# A nanobody against a DUF2922 protein from Acetobacterium

The target, a DUF2922 domain-containing protein or one domain of it: MAEFKLAMVFKNAVDKNVSMTIPDVKPTVTQAEAVALMDTILTTGIFTPNNIAMVSKVDCKMVETTTSDFYNVP

The starting nanobody: EVQLVESGGGLVQAGESLRLSCAASGSKGEVQLNGWYRQPPGKQREGVAAIFAFGLTLYAESVKGRFAISKANAKNTVYLQMNSLRPEDTAVYYCKVLVGNRLYWGQGTQVTVSS

Predicted complex (target, then binder):
């Protein structure tokens, strides 16, 4: 079973990186959708971690995790 | 013109739950974001939760696992389910909408959590 998350990094107004993550995303999320989501966060200013504004995008990754079951209790 | 009306606030005990509602009316367009932010007493506003046009949701670390944002598209209403409430969740809660490249917010609803 594969699980996906969207891992984003922004730069804040004091030049520090800020990470935000969305778990359990569908693997069909496109690059364009992910970048638009980041732009929307910047435009709306809805999230300001540590009360410091985010000013730019740094990184956006789709992270896949695969788990193999070797034994499960019936 | 879009108008937002928040409801569902109130006084509750720590550990209890509330569900906030944000009903939107007025001009229609493509909704890019629905979200909630709050202003605790004597503190700056902070983002709580957001749901985006393609259904992805994002939460502040302080509420992750306790709050859930959802949307009823047929009712043009966004909900914030708040579980396991704590006194530090006390704040005026505002909904925010980005639609038609314009940003709208409501007048807020008070949530008070007593210990």
């Amino acid at each position: 079973m594969a699980e996906f998350k969207l891992a984003m990094v922004f730069k804040n107004a004091v030049d520090k990186n800020v990470s935000m993550t969305i778990p359990d995303v569908k693997p069909t999320v496109t690059q364009a959708e992910a970048v638009a989501l980041m732009d929307t966060i910047l435009t709306t200013g809805i999230f300001t971690p540590n009360n410091i504004a985010m000013v730019s995008k740094v990184d956006c990754k789709m992270v896949e995790t695969t788990t193999s079951d070797f034994y499960n209790v019936p | 013109e879009v108008q937002l009306v928040e409801s569902g606030g109130g006084l509750v005990q720590a550990g209890e739950s509330l569900r906030l509602s944000c009903a939107a009316s007025g001009s229609k367009g493509e909704v890019q974001l629905n979200g909630w932010y709050r202003q605790p007493p004597g503190k700056q506003r902070e983002g709580v939760a957001a749901i985006f046009a393609f259904g992805l949701t994002l939460y502040a670390e302080s509420v992750k696992g306790r709050f859930a944002i959802s949307k009823a598209n047929a009712k043009n209403t966004v909900y914030l389910q708040m579980n396991s409430l704590r006194p530090e969740d006390t704040a005026v809660y505002y909904c925010k909408v980005l639609v038609g490249n314009r940003l709208y917010w409501g007048q807020g609803t008070q949530v008070t959590v007593s210990s």

The site combined a helical face (target Glu33, Leu37, Thr40, Ile41, Thr43 and Thr44), hydrophobic strand residues (Leu6, Met8, Met20 and Ile22) and loops carrying Val25, Val29, Ile46 and Phe47. The binder's CDR2 lay across helix and strands, while CDR1 and CDR3 met the helix near target Thr40 and Thr44.

All structures and effects on binding were computed, and none was measured. Each candidate carried replacements in the parent sequence, the best binder up to that point. Numbering is sequential along each chain, with no antibody scheme applied.

## Around target Ile46 and Phe47

After Gly35 to Thr and Leu103 to Ile, predicted affinity was far lower. Binder Gly35 had grazed target Ile46, and Leu103 had rested on target Thr44. Both replacements added branching near the backbone, which might have caused crowding, but no reliable pose emerged to show it.

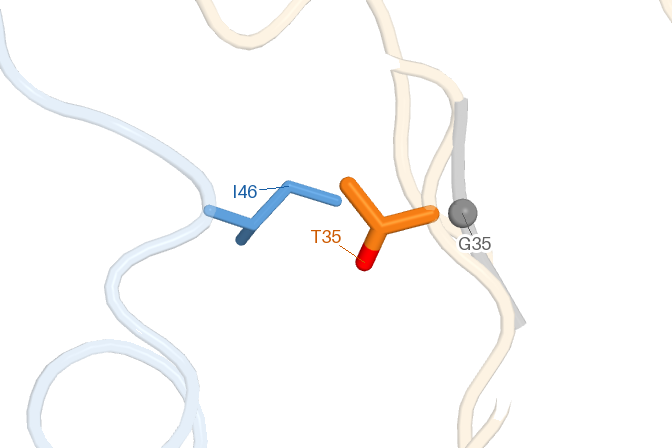
Gly35 to Thr near target Ile46, overlaid on the parent pose, with the old side chain gray, the new one orange and target residues blue. The close-ups each come from a single predicted structure, whose polar contacts are dashed; the text counts only contacts that most of the models share.

Versus the parent sequence, the candidate with Ala50 to Gly and Leu58 to Tyr was predicted to be the weaker binder. Gly50 hardly reached target Phe47, and Tyr58 kept only Met20 and Phe47 of the leucine's target partners, losing Met8, Ile22 and Ile41. The pose shifted, giving binder Tyr37 new hydrogen bonds but breaking the backbone bond from binder Gly47 to target Ile46. A rigid, polar-tipped ring may have fitted this hydrophobic patch poorly.

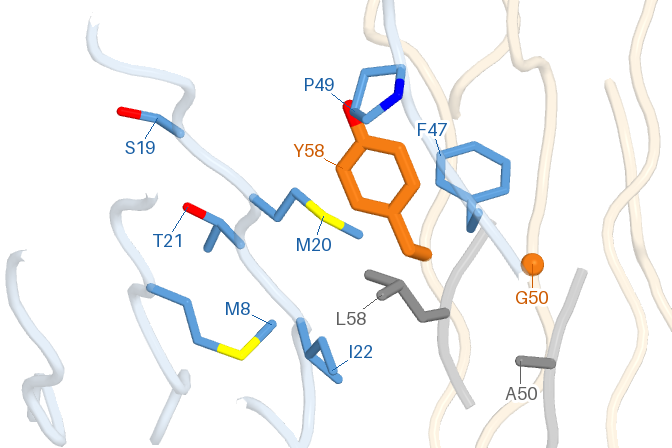
Leu58 to Tyr and Ala50 to Gly, with target Met8, Met20, Ile22 and Phe47.

With Ala50 to Tyr, Phe54 to Leu, Leu56 to Trp and Leu58 to Phe, the binder was expected to bind far less avidly. No dependable pose was found. Three new rings may have overfilled the surface running from target Phe47 to Val29.

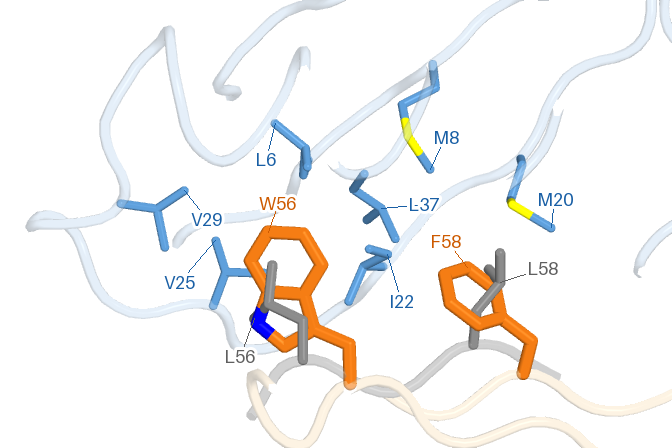
Leu56 to Trp and Leu58 to Phe, with target Met8, Met20, Ile22, Val25, Val29 and Leu37.

## The helix and the neighbouring strands

As for Leu33 to Met and Leu58 to Met, the binder ended up with about the same predicted binding. Met33 added target Thr44 to Thr40 and Ile46, and Met58 kept all the leucine's partners, as suited a flexible hydrophobic chain. Binder Tyr37 took over from Lys96 in hydrogen bonding to the target Thr44 backbone. The parent sequence was retained.

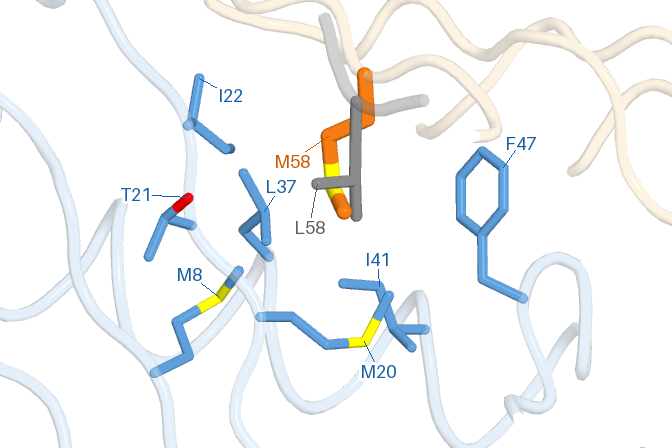
Leu58 to Met among target Met8, Met20, Ile22, Ile41 and Phe47.

What Leu33 to Phe and Leu98 to Asp produced was weaker predicted binding. Phe33 reached the same target residues as methionine had, but Asp98 gave up the packing on target Thr44 and only brushed Thr40. A short, charged side chain was probably a poor cover for threonine methyl groups. Binder Leu56 also lost target Val29 and Leu37.

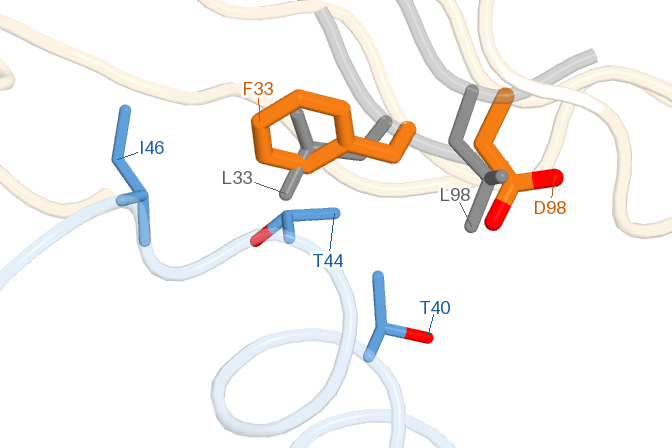
Leu33 to Phe and Leu98 to Asp, with target Thr40, Thr44 and Ile46.

On Leu56 to Met and Thr57 to Tyr, computed binding went down. Met56 preserved the leucine's contacts, while Tyr57 merely skimmed target Ile22 and Pro23. The losses were next door: binder Leu58 left target Met8 and Ile41, and binder Phe54 left Leu37, suggesting that CDR2 sat less snugly.

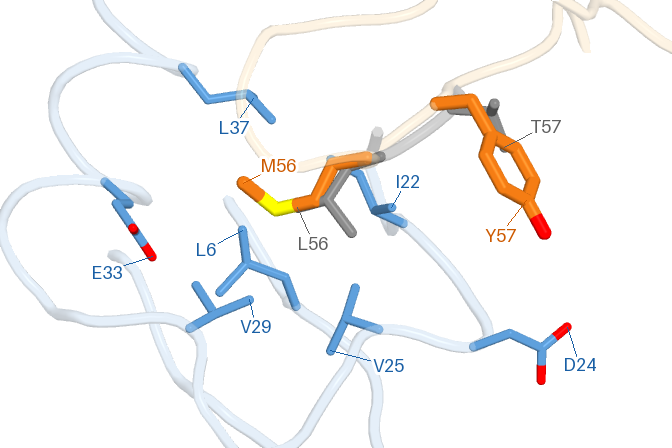
Leu56 to Met and Thr57 to Tyr, with target Ile22, Val25, Val29 and Leu37.

After Ala50 to Trp and Phe52 to Ile, modelled affinity was far lower. No convincing complex formed. Binder Ala50 already touched target Phe47, so an indole probably lacked room, while isoleucine removed the ring that had spanned target Leu37, Thr40 and Ile41.

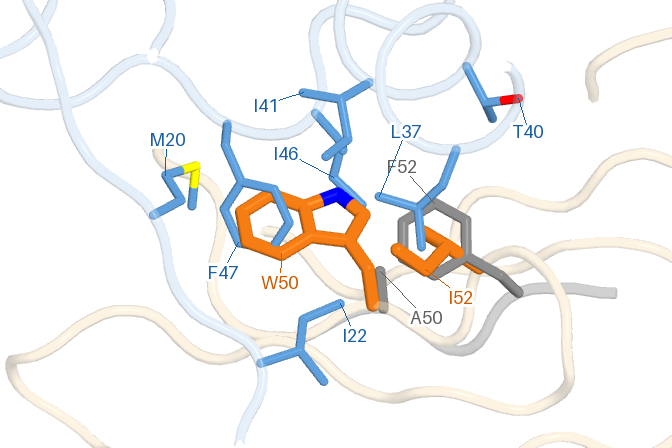
Ala50 to Trp and Phe52 to Ile on the parent pose, with target Leu37, Thr40, Ile41 and Phe47.

Against the parent sequence, Ala50 to Phe with Phe52 to Leu gave a much weaker predicted binder, again without a trustworthy pose. Moving the ring from position 52 to 50 kept the composition hydrophobic, which suggested that the placement of bulk mattered. Neither position was tested alone.

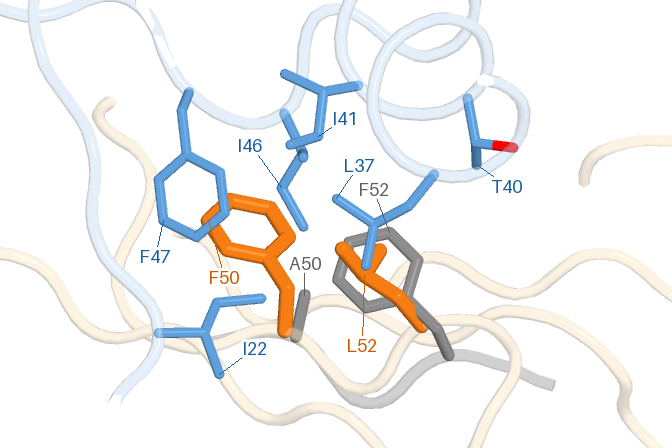
Phe52 to Leu and Ala50 to Phe on the parent pose, with target Leu37, Thr40, Ile41 and Phe47.

With Gln32 to Arg and Leu98 to Phe, the binder was predicted to bind more avidly. Arg32, like the glutamine, scarcely met target Thr40. Phe98 extended the leucine's contact with target Thr44 to Thr40 and Thr43. A broad ring lying over these threonines was the likelier source of the gain, though it was not isolated. This candidate became the parent sequence.

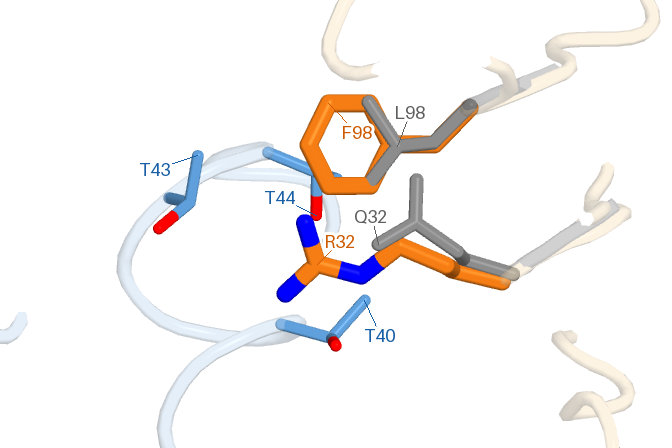
Leu98 to Phe and Gln32 to Arg, with target Thr40, Thr43 and Thr44.

As for Leu56 to Thr and Thr57 to Trp, the binder ended up binding worse in the prediction. The shorter Thr56 held target Ile22 and Val25 but lost Val29 and Leu37, and Trp57 hardly engaged Ile22. As in the Tyr57 candidate, binder Leu58 lost target Met8 and Ile41, and here Ile22 too, hinting that a ring at 57 unsettled its neighbour.

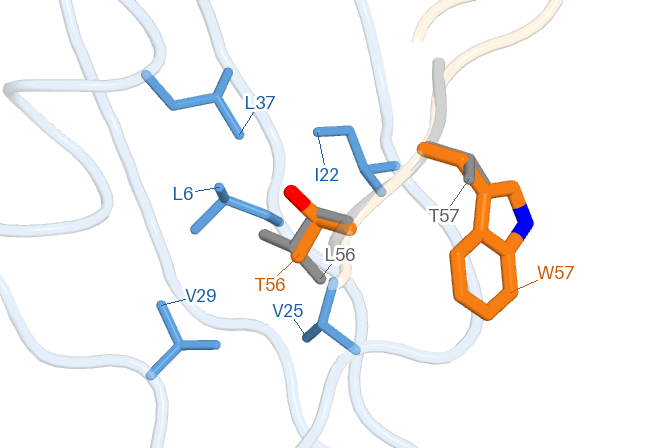
Leu56 to Thr and Thr57 to Trp, with target Ile22, Val25, Val29 and Leu37.

What Arg32 to His and Leu33 to Val produced was far weaker computed binding. Binder Arg32 had made little contact, whereas Leu33 had bridged target Thr40 and Ile46. Valine may have been too short for that span, but without a credible pose the cause remained open.

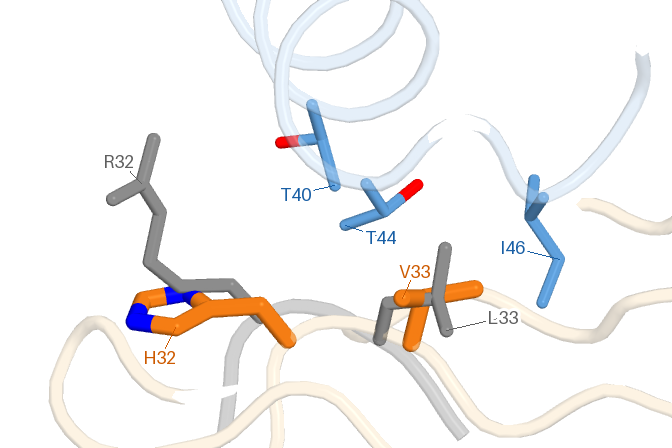
Leu33 to Val and Arg32 to His, with target Thr40, Thr44 and Ile46.

## CDR2 between target Glu33 and the strands

For Phe54 to Gly and Leu58 to Met, predicted binding stayed about level, and the parent sequence stood. Met58 again matched the leucine's contacts. Gly54 all but abandoned target Glu33 and Leu37, and the backbone bond from binder Gly47 to target Ile46 disappeared. The ring at 54 therefore seemed to contribute little.

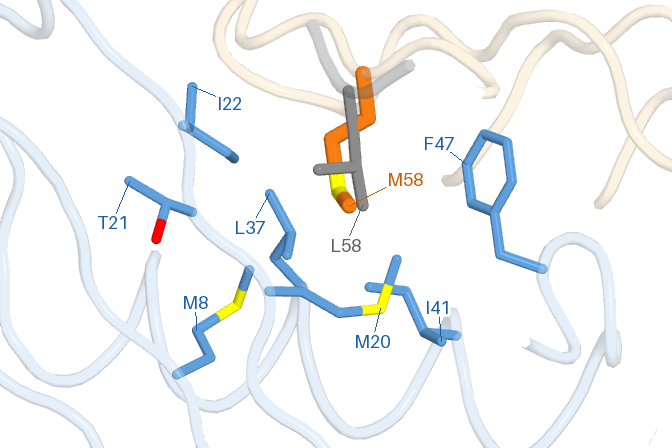
Leu58 to Met, with target Met8, Met20, Ile22, Ile41 and Phe47.

After Leu56 to Phe and Leu103 to Gln, predicted affinity was higher. Phe56 kept target Ile22, Val25, Val29 and Leu37 and added Leu6 and Glu33, apparently filling this largely hydrophobic hollow more completely. That plausibly outweighed Gln103's lighter touch on target Thr44, the lost hydrogen bond from binder Lys96, and Leu58's departure from target Met8. Both replacements entered the parent sequence.

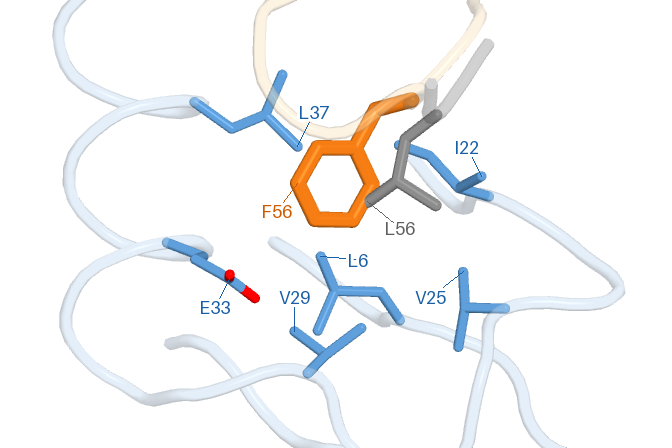
Leu56 to Phe, with target Leu6, Ile22, Val25, Val29, Glu33 and Leu37.

Versus that parent, the candidate with Arg32 to Tyr, Leu33 to Phe, Phe56 to Glu and Leu58 to Asn was predicted to be much weaker. The binder docked differently, with Tyr32 on target Val25 and Val29 and Phe33 reaching Leu37 and Phe47. Glu56 made no stable contact, and Asn58 left the strands, touching only target Ile46 and Phe47. Burying these polar groups was probably too costly.

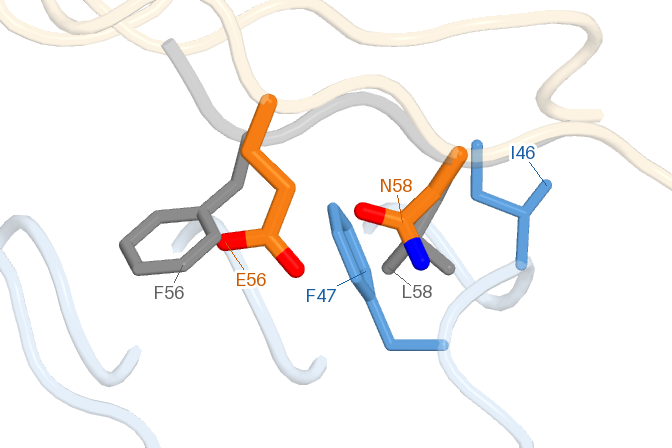
Leu58 to Asn and Phe56 to Glu, with target Ile46 and Phe47 and the old binder overlaid on the new pose.

With Phe54 to Leu and Phe56 to Thr, the binder was expected to bind far less avidly. Leu54 kept target Glu33 and gained Val29, but Thr56 retained only target Ile22. Since an earlier candidate had tolerated glycine at 54, the emptied hollow at 56 was the more plausible cause.

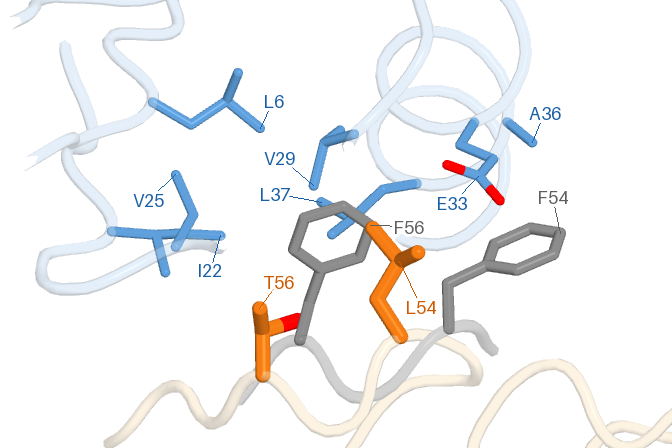
Phe56 to Thr and Phe54 to Leu, with target Leu6, Ile22, Val25, Val29, Glu33 and Leu37.

As for Glu30 to Gly, Leu33 to Met, Ala53 to Arg and Leu58 to Met, the binder ended up with better predicted binding, and all four were carried forward. Met58 regained target Met8, while Met33 kept the leucine's partners. Positions 30 and 53 had no lasting target contact before or after. The methionine pair had earlier been neutral, so either the changed surroundings or the other replacements mattered; the contacts did not settle which.

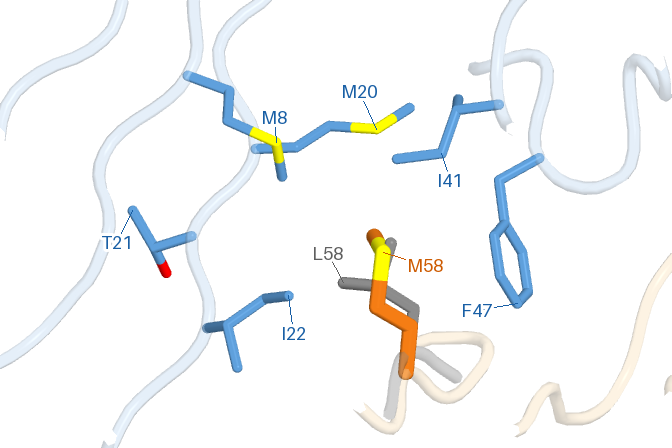
Leu58 to Met, with target Met8, Met20, Ile22, Ile41 and Phe47.

What Arg32 to Trp, Ala50 to Phe, Phe54 to Leu and Phe56 to His produced was far weaker modelled binding. Like every candidate with a ring at 50, it lacked a reliable pose. Crowding at target Phe47 was one possible cause, and a more polar histidine in the hydrophobic hollow was another.

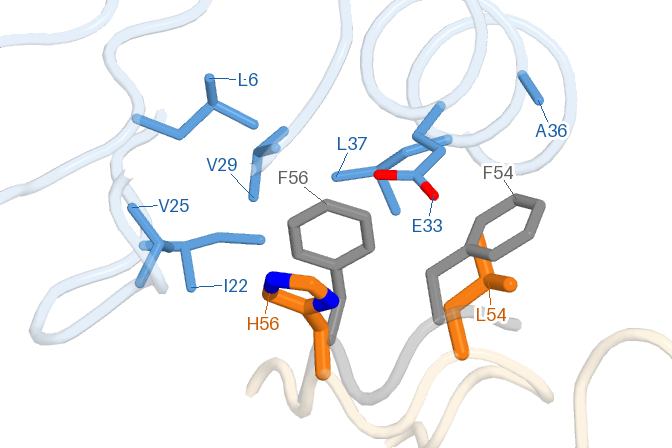
Phe56 to His and Phe54 to Leu on the parent pose, with target Leu6, Ile22, Val25, Val29, Glu33 and Leu37.

## The interface as a whole

The best design carried Gly30, Arg32, Met33, Arg53, Phe56, Met58, Phe98 and Gln103. It had a confidently modelled interface and was predicted to bind far better than the starting nanobody.

Its sequence: EVQLVESGGGLVQAGESLRLSCAASGSKGGVRMNGWYRQPPGKQREGVAAIFRFGFTMYAESVKGRFAISKANAKNTVYLQMNSLRPEDTAVYYCKVFVGNRQYWGQGTQVTVSS

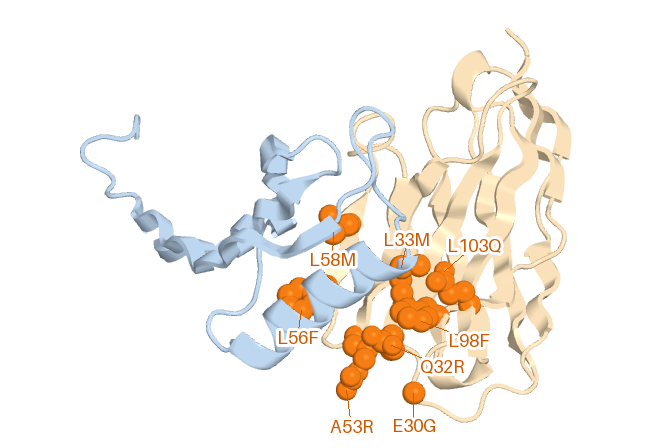
The final complex, with the target pale blue, the binder pale orange and side chains that differ from the start as orange spheres.

The predictions favored hydrophobic side chains sized to each patch. Binder position 56 did best as phenylalanine in the hollow bounded by target Leu6, Ile22, Val25, Val29 and Leu37. Position 58 suited methionine or leucine against target Met8, Met20, Ile41 and Phe47. Along the helix, they favored Phe52 over target Leu37 and Ile41, Phe98 across the threonines, and methionine or leucine at 33 beside target Ile46. Alanine fitted at 50, while 54 appeared tolerant.

They disfavored candidates with rings at binder positions 50, 57 or 58, small or polar residues at 56, asparagine at 58, aspartate at 98 or valine at 33. Because replacements always came in groups, each of these preferences remained an inference.